Mutating a helical minibinder against a Streptomyces RidA family protein

The starting design is a 90-residue minibinder that rests its third and fourth helices against a RidA family protein from Streptomyces. All structures and effects on binding described here come from calculation, and none has been measured.

Target sequence: MTLDEQLTAIDALRLRDFPDRRGRSAPVESGPGFHIAGLRVSGEFWDADPAEVAEAEEDFDAALTALVQALSLRWGRPALLDLTPALERMAAGLPVRPPLDTLCGYVPRMHGWRVRDRWVGVGVGQGGRELPLQLLVAVGEGDVTTPAMTGPR

Starting binder: SEVEEFLDIIEDLILSSSTPKEVLEKLEELKKEYKDNPKYSEIISIAINLIKFYIKRFGPDAEIVIPDILQLFNATRRIIKIYEKKEEEQ

Here is the predicted structure of the unmutated complex.
């Protein structure tokens, strides 16, 4: 998927109605107030050597950099969202709001913008060492960058 | 390593299960078995907490999808690595 195709897909996702129920869509998921989609997905790394993994990581980091630059021209400087605290909360059995409860398992950090009444975030994620790298986009209602997204009200 | 071998046991338990409820039940039984080992009991508790979030996402009786359940297991591995780094910094 080219950068132009990624931008088109993000625009389509920003306009798409949210479903009433949380559910998976390949490769990730959607629910009330959010969509998560993969813009670029690598192969799996079950038998990959470290050089193959490093090359793929560099390719996805470059793709993320290009995407963030393009979106920043449209929407300004992104906020950075560190998702590690959400993952730590989940491990402790403490509340984490959707979609952060899914995102924090894939992505350590995201670049985010508020665009009218929705948030858009992008990042490179991987569900596990052997699973594909993904260039992910999330779109949602509310404020995805505040502490309220990581804990109880 | 010894921790990685233990994580393989948890992975096999997860992959042999049909529903998230079954994963939770097996993990709770495993925790009883390891109640006298604080390190492994904590690892099992992390997995239990993460499967409870999975249950909130998809329900206790949902059919398990392999990529989704592996993501859960690998989130457990990430937490353990985070905790190991914090111990090294102390």
């Amino acid at each position: 998927m080219t950068l132009d195709e990624q931008l088109t897909a993000i625009d389509a996702l920003r306009l798409r109605d949210f479903p009433d129920r949380r559910g998976r869509s390949a490769p990730v998921e959607s629910g009330p107030g959010f969509h998560i989609a993969g813009l670029r997905v690598s192969g799996e790394f079950w038998d990959a050597d470290p050089a193959e993994v490093a090359e793929a990581e560099e390719d996805f980091d470059a793709a993320l950099t290009a995407l963030v630059q393009a979106l920043s021209l449209r929407w300004g400087r992104p906020a950075l969202l560190d998702l590690t605290p959400a993952l730590e909360r989940m491990a402790a059995g403490l509340p984490v709001r959707p979609p952060l409860d899914t995102l924090c398992g894939y992505v350590p950090r995201m670049h985010g913008w508020r665009v009218r009444d929705r948030w858009v975030g992008v990042g490179v994620g991987q569900g596990g060492r052997e699973l594909p790298l993904q260039l992910l986009v999330a779109v949602g209602e509310g404020d995805v960058t505040t502490p309220a997204m990581t804990g109880p009200r | 390593s010894e921790v990685e071998e233990f994580l393989d046991i948890i992975e096999d338990l997860i992959l042999s299960s049909s529903t998230p409820k079954e994963v939770l039940e097996k993990l709770e039984e495993l925790k009883k078995e390891y109640k006298d080992n604080p390190k492994y009991s904590e690892i099992i508790s992390i997995a239990i907490n993460l499967i409870k979030f999975y249950i909130k996402r998809f329900g206790p009786d949902a059919e398990i999808v392999i990529p989704d359940i592996l993501q859960l297991f690998n989130a457990t591995r990430r937490i353990i690595k985070i905790y190991e780094k914090k111990e090294e910094e102390q």

On binder helix 3, I46, N49, L50 and F53 cover a largely nonpolar patch around target M90 and A91, while R57 forms a salt bridge with target E29. Helix 4 runs past target L87, G105 and the loop around G127. Salt bridges near its ends join binder D68 to target R24 and binder K86 to target E88. Each round mutates the incumbent, the best binder so far.

Round 1 tests F58->Y/I82->F. F58 lies against target R24, and I82 grazes target T84 and E88. Predicted binding is reduced. Y58 hydrogen-bonds to target E29, which loses its salt bridge to binder R57, and F82 finds no lasting partner. Either mutation could be responsible.

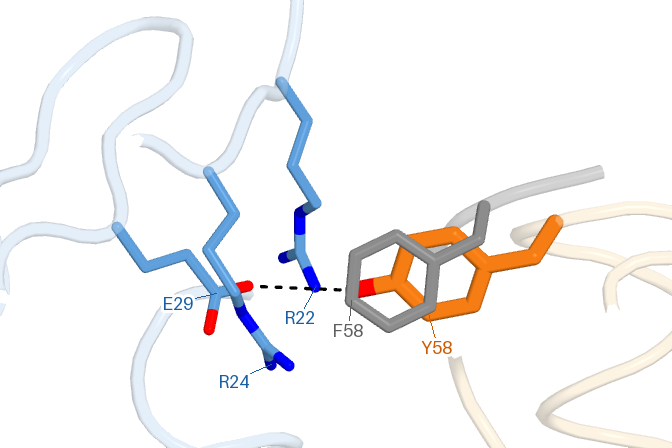
F58->Y near target R22, R24 and E29, with the old side chain gray, the new one orange and target residues blue. In every panel, a dashed line is a polar contact in that particular model; the text goes by what most predictions agree on, which may be fewer bonds.

Round 2 makes I46->V/R78->K. I46 touches target A91, while R78 rests on target L87 and hydrogen-bonds to the backbone of target C104 and G105. The calculation favors the pair, which becomes the incumbent. Both residues keep their packing partners, and K78 bonds to the backbone of target G105 and Q126. Lysine's compact charged tip may fit better among these carbonyls, although its effect is not isolated.

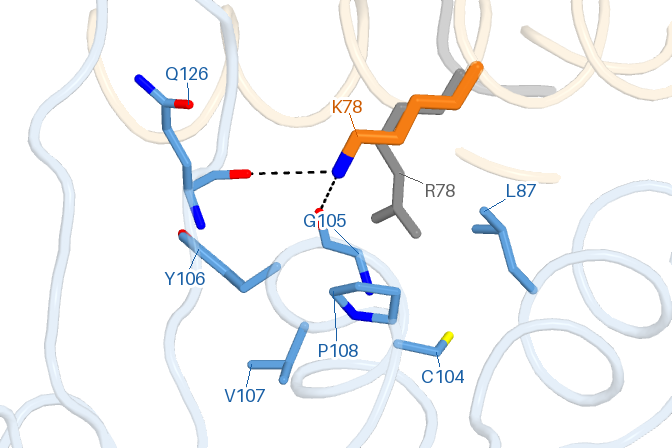
R78->K beside target L87, C104, G105 and Q126.

In round 3, F73->A removes a ring that has no steady contact with the target. Predicted binding is improved, and the mutation is kept. A73 has no steady contact either, but neighboring N74 now packs against target G127 and bonds to its backbone. Removing bulk may let helix 4 settle against this loop.

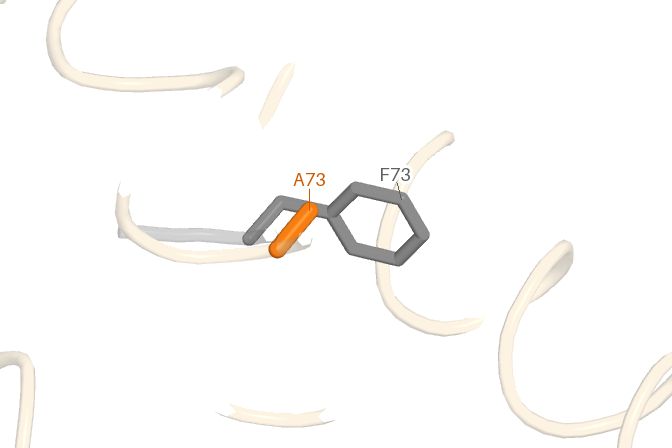
F73->A, with no target residue close enough to draw.

Round 4 tries L50->F/I82->K, where L50 touches target M90 and I82 skims target T84 and E88. Predicted binding is essentially unchanged, so the incumbent stays. F50 spreads across target L87, M90 and A91. K82 forms a salt bridge with target E88 as binder K86 loses its own, perhaps an even exchange.

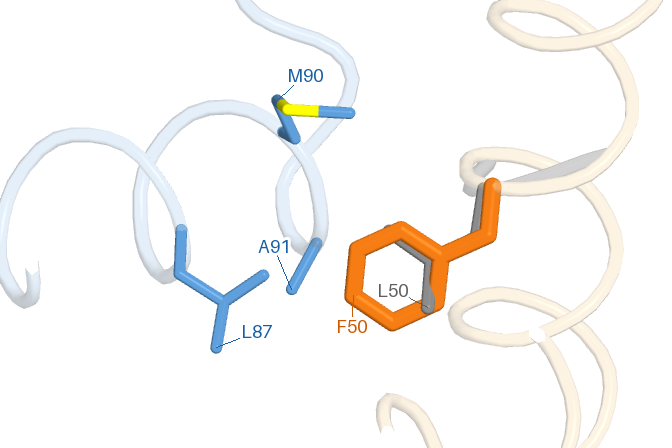
L50->F beside target L87, M90 and A91.

Round 5 introduces R57->T/K78->F. R57 pairs with target E29, hydrogen-bonds to target T102 and lies along target R22, while K78 rests on target L87. The variant scores far below the incumbent. T57 retains only the contact with target R22, and F78 stays on target L87. Threonine is probably too short to reach arginine's polar partners, and phenylalanine offers nearby carbonyls no side-chain hydrogen bond.

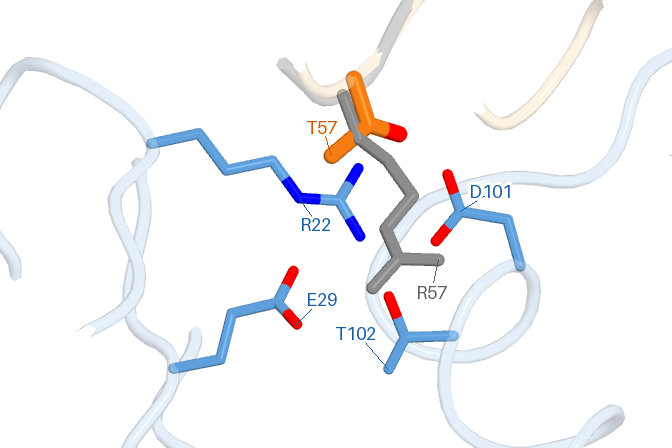
R57->T among target R22, E29, D101 and T102.

Round 6 combines N49->L/F53->W/F58->Y. N49 bonds to the backbone of target A91, F53 covers target M90, V96 and D101, and F58 meets target R24. The combination is strongly disfavored by the calculation. W53 bonds to the backbone of target M90 and Y58 to target E29, but L49 lacks asparagine's hydrogen bond, and binder V46 and L50 lose their packing. The larger ring may lift part of helix 3 off the surface.

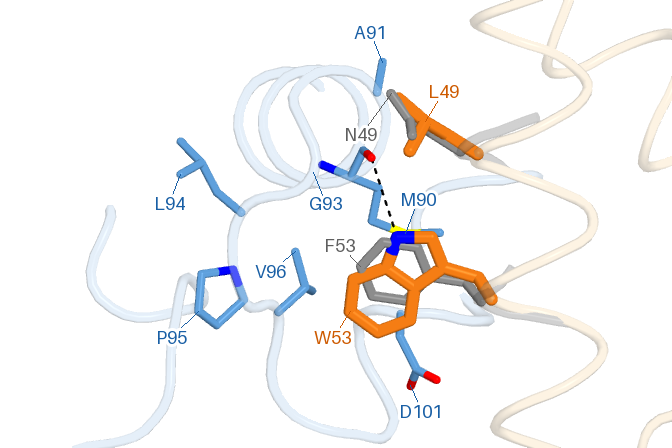
F53->W and N49->L near target M90, A91, P95, V96 and D101.

Round 7 tests N49->W/Q71->M. Both original amides hydrogen-bond to the target backbone, N49 at A91 and Q71 at G105. The mutations are predicted to impair binding severely. No reliable bound arrangement emerges, so the loss of those bonds is only a plausible explanation.

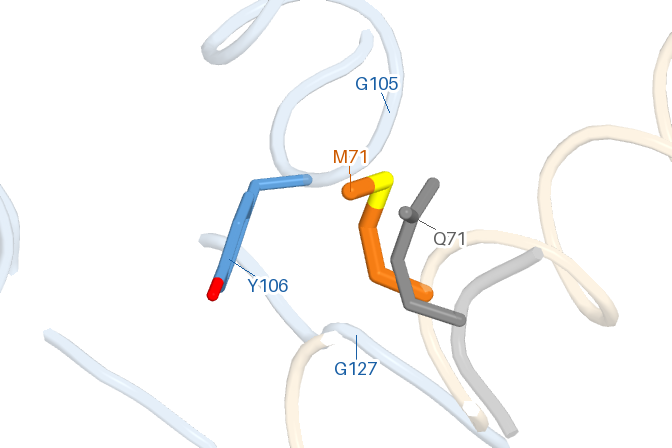
Q71->M with target G105, Y106 and G127.

Round 8 makes L50->D/R57->P/L70->I. L50 touches target M90, R57 reaches target E29 and T102, and L70 sits against target W46 and L131. Predicted binding is greatly reduced, and the binder cannot be placed with confidence. A charge on a nonpolar patch and a proline within a helix are both likely liabilities.

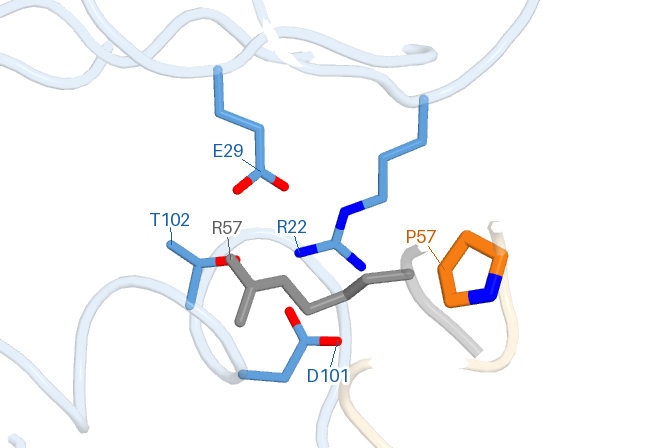
R57->P laid onto the earlier design's pose, near target R22, E29, D101 and T102.

Round 9 tries E11->M/Q71->H/A75->N. In the incumbent, E11 has no steady target partner, Q71 bonds to the backbone of target G105, and A75 only brushes target L87. This variant scores above the incumbent and replaces it. H71 packs against target G105, Y106 and G127 and bonds to the backbone of the last. N75 reaches target L87 and G105, while M11 stays out of contact. Elsewhere, binder E4 pairs with target R129, and binder R57 moves its salt bridge from target E29 to D101. A closer fit around target G105 may explain the gain, but no single mutation can be credited.

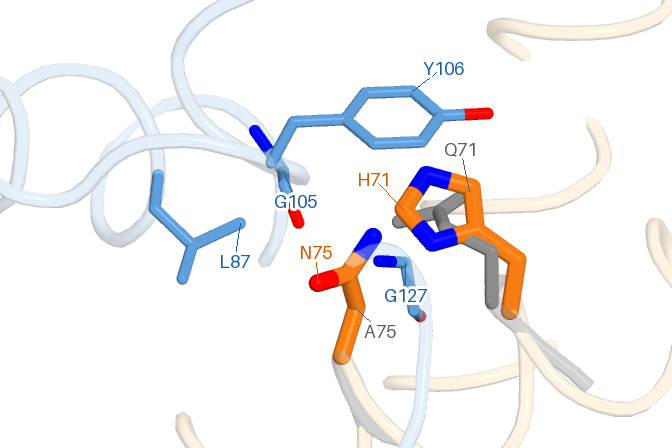
Q71->H and A75->N against target L87, G105, Y106 and G127.

Round 10 introduces E4->S/H71->N/I79->E. E4 pairs with target R129, H71 bonds to target G127, and I79 covers target L87, E88 and A91. The calculation strongly disfavors the set. S4 loses the salt bridge, although N71 still bonds to the target backbone. E79 keeps isoleucine's neighbors, putting a carboxylate beside target E88 and nonpolar side chains, which is probably costly.

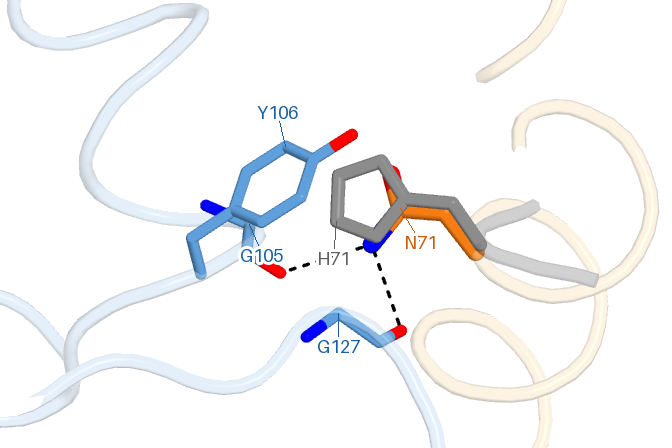
H71->N beside target G105, Y106 and G127.

In round 11, H71->W alone replaces the ring lying on target G105, Y106 and G127. Predicted binding is reduced. W71 reaches target M90 and bonds to the backbone of target G105, but neither it nor binder N74 bonds to target G127 any longer. The indole seems too large to preserve the fit against that loop.

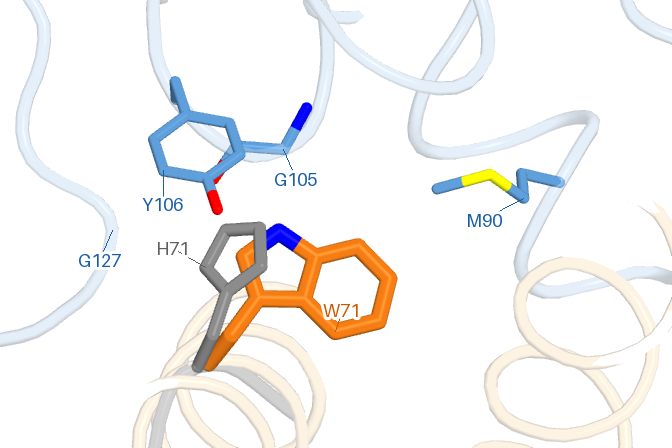
H71->W among target M90, G105, Y106 and G127.

Round 12 combines L50->Y/E63->K/D68->E. L50 touches target M90, while the E63 backbone and the D68 side chain both hold target R24. The result scores below the incumbent. Y50 gains a bond to the backbone of target L87 and E68 keeps the salt bridge, but K63 hardly reaches target R24, and binder F58 loses some packing. Repulsion between lysine and arginine may contribute.

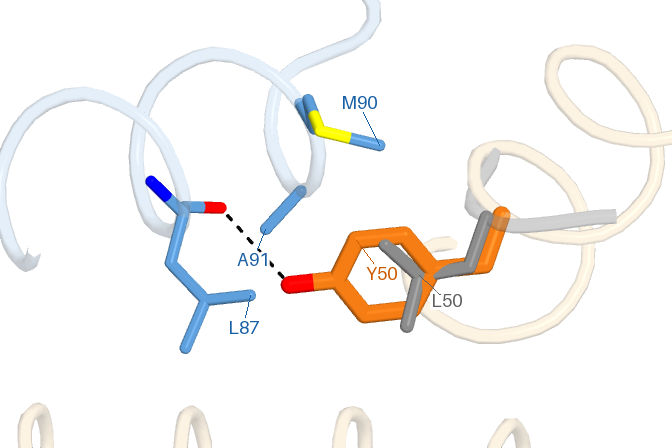
L50->Y beside target L87, M90 and A91.

Round 13 tests F53->L/H71->L. F53 covers target M90, P95, V96 and D101, and H71 bonds to target G127. The pair is predicted to impair binding greatly. L53 keeps target M90 but shifts toward target G93 and L94. L71 packs where histidine did without its hydrogen bond, and leaving that backbone unpartnered may account for part of the loss.

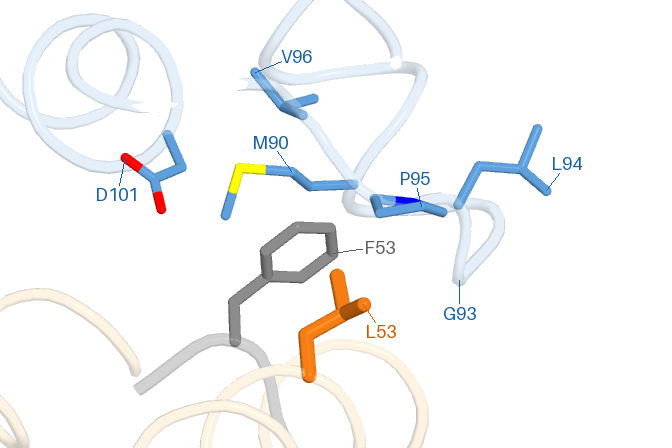
F53->L near target M90, G93, L94, P95, V96 and D101.

Round 14 makes V46->E/R57->Q. V46 touches target A91, while R57 pairs with target D101 and bonds to target T102. Predicted binding is sharply reduced. E46 still meets target A91, and Q57 touches only target R22. Binder Y54 and F58 also lose contacts around target R24. Both the missing arginine and the new charge on a nonpolar surface are likely causes.

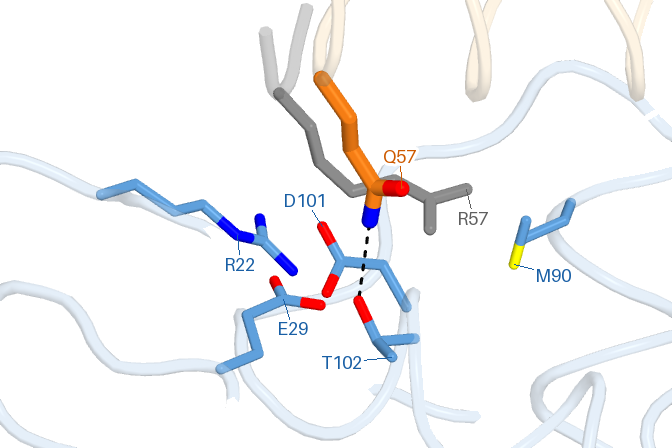
R57->Q among target R22, E29, D101 and T102.

Round 15 tries F58->Y/E63->D/R77->L. F58 lies on target G23, R24 and E29, the E63 backbone bonds to target R24, and R77 sits against the like-charged target R129. The variant scores about level with the incumbent and is not kept. Y58 bonds to target E29, D63 preserves the backbone bond, and L77 leaves the interface. Any relief from repulsion may be offset as binder N74 loses hold of target G127.

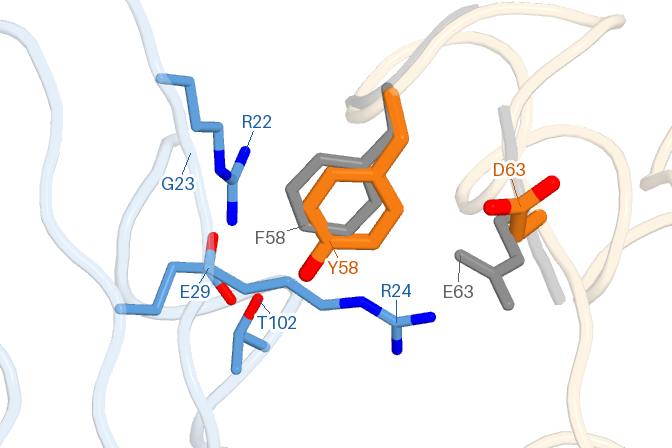
F58->Y and E63->D near target G23, R24 and E29.

Round 16 introduces F53->S/D68->I. F53 spans target M90, P95, V96 and D101, and D68 pairs with target R24. Predicted binding is about unchanged, and the incumbent stands. S53 touches only target M90 and I68 cannot form the salt bridge, although binder L50 gains target A91. The contacts do not explain why these losses cost so little.

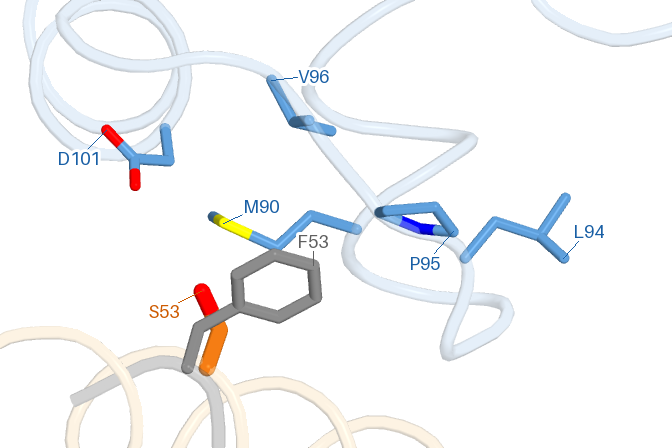
F53->S near target M90, P95, V96 and D101.

In round 17, E4->Q neutralizes the partner of target R129. The calculation shows no clear preference, so E4 stays. Q4 only grazes target R129, and binder R57 loses its salt bridge to target D101, suggesting that neither ion pair contributes much.

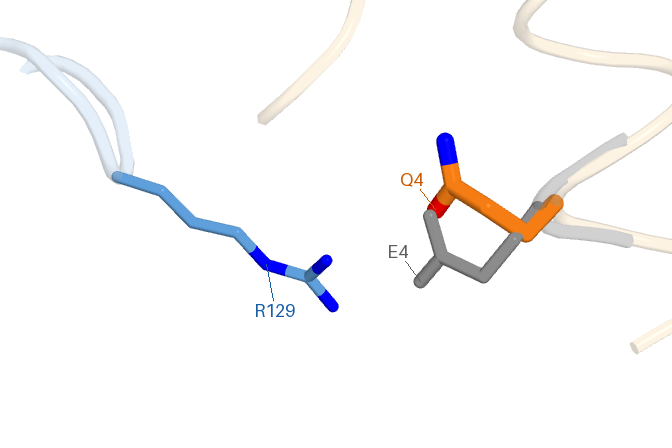
E4->Q beside target R129.

The best design is the one from round 9. It carries E11->M/I46->V/Q71->H/F73->A/A75->N/R78->K, has a confidently modelled interface, and is predicted to bind far better than the start.

Final binder: SEVEEFLDIIMDLILSSSTPKEVLEKLEELKKEYKDNPKYSEIISVAINLIKFYIKRFGPDAEIVIPDILHLANNTRKIIKIYEKKEEEQ

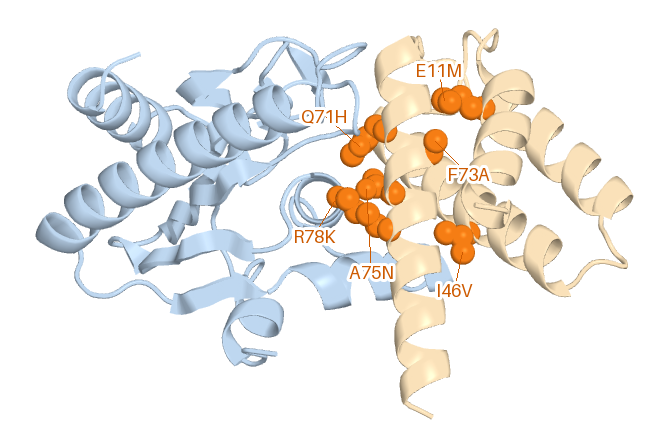
The final complex, with the target pale blue, the binder pale orange and side chains that differ from the start as orange spheres.

The predictions favor a binder whose helix 4 offers moderately sized polar side chains to the target backbone around G105 and G127. Binder H71, N74, N75 and K78 fill this role, with a small alanine at position 73. On helix 3 they favor arginine at 57, within reach of target D101 and T102. Every variant lacking it fares far worse, as does every variant lacking binder N49, although all of these carry other mutations. Nonpolar residues at binder positions 46, 50 and 79 suit the patch formed by target L87, M90 and A91.

The calculations argue against tryptophan at binder position 71 and, less directly, against nonpolar residues there, acidic residues on the nonpolar patch, and proline in helix 3. Binder F53 and the salt bridges of binder E4, D68 and K86 look prominent in the model, yet each can be lost in at least one setting with little change in predicted binding.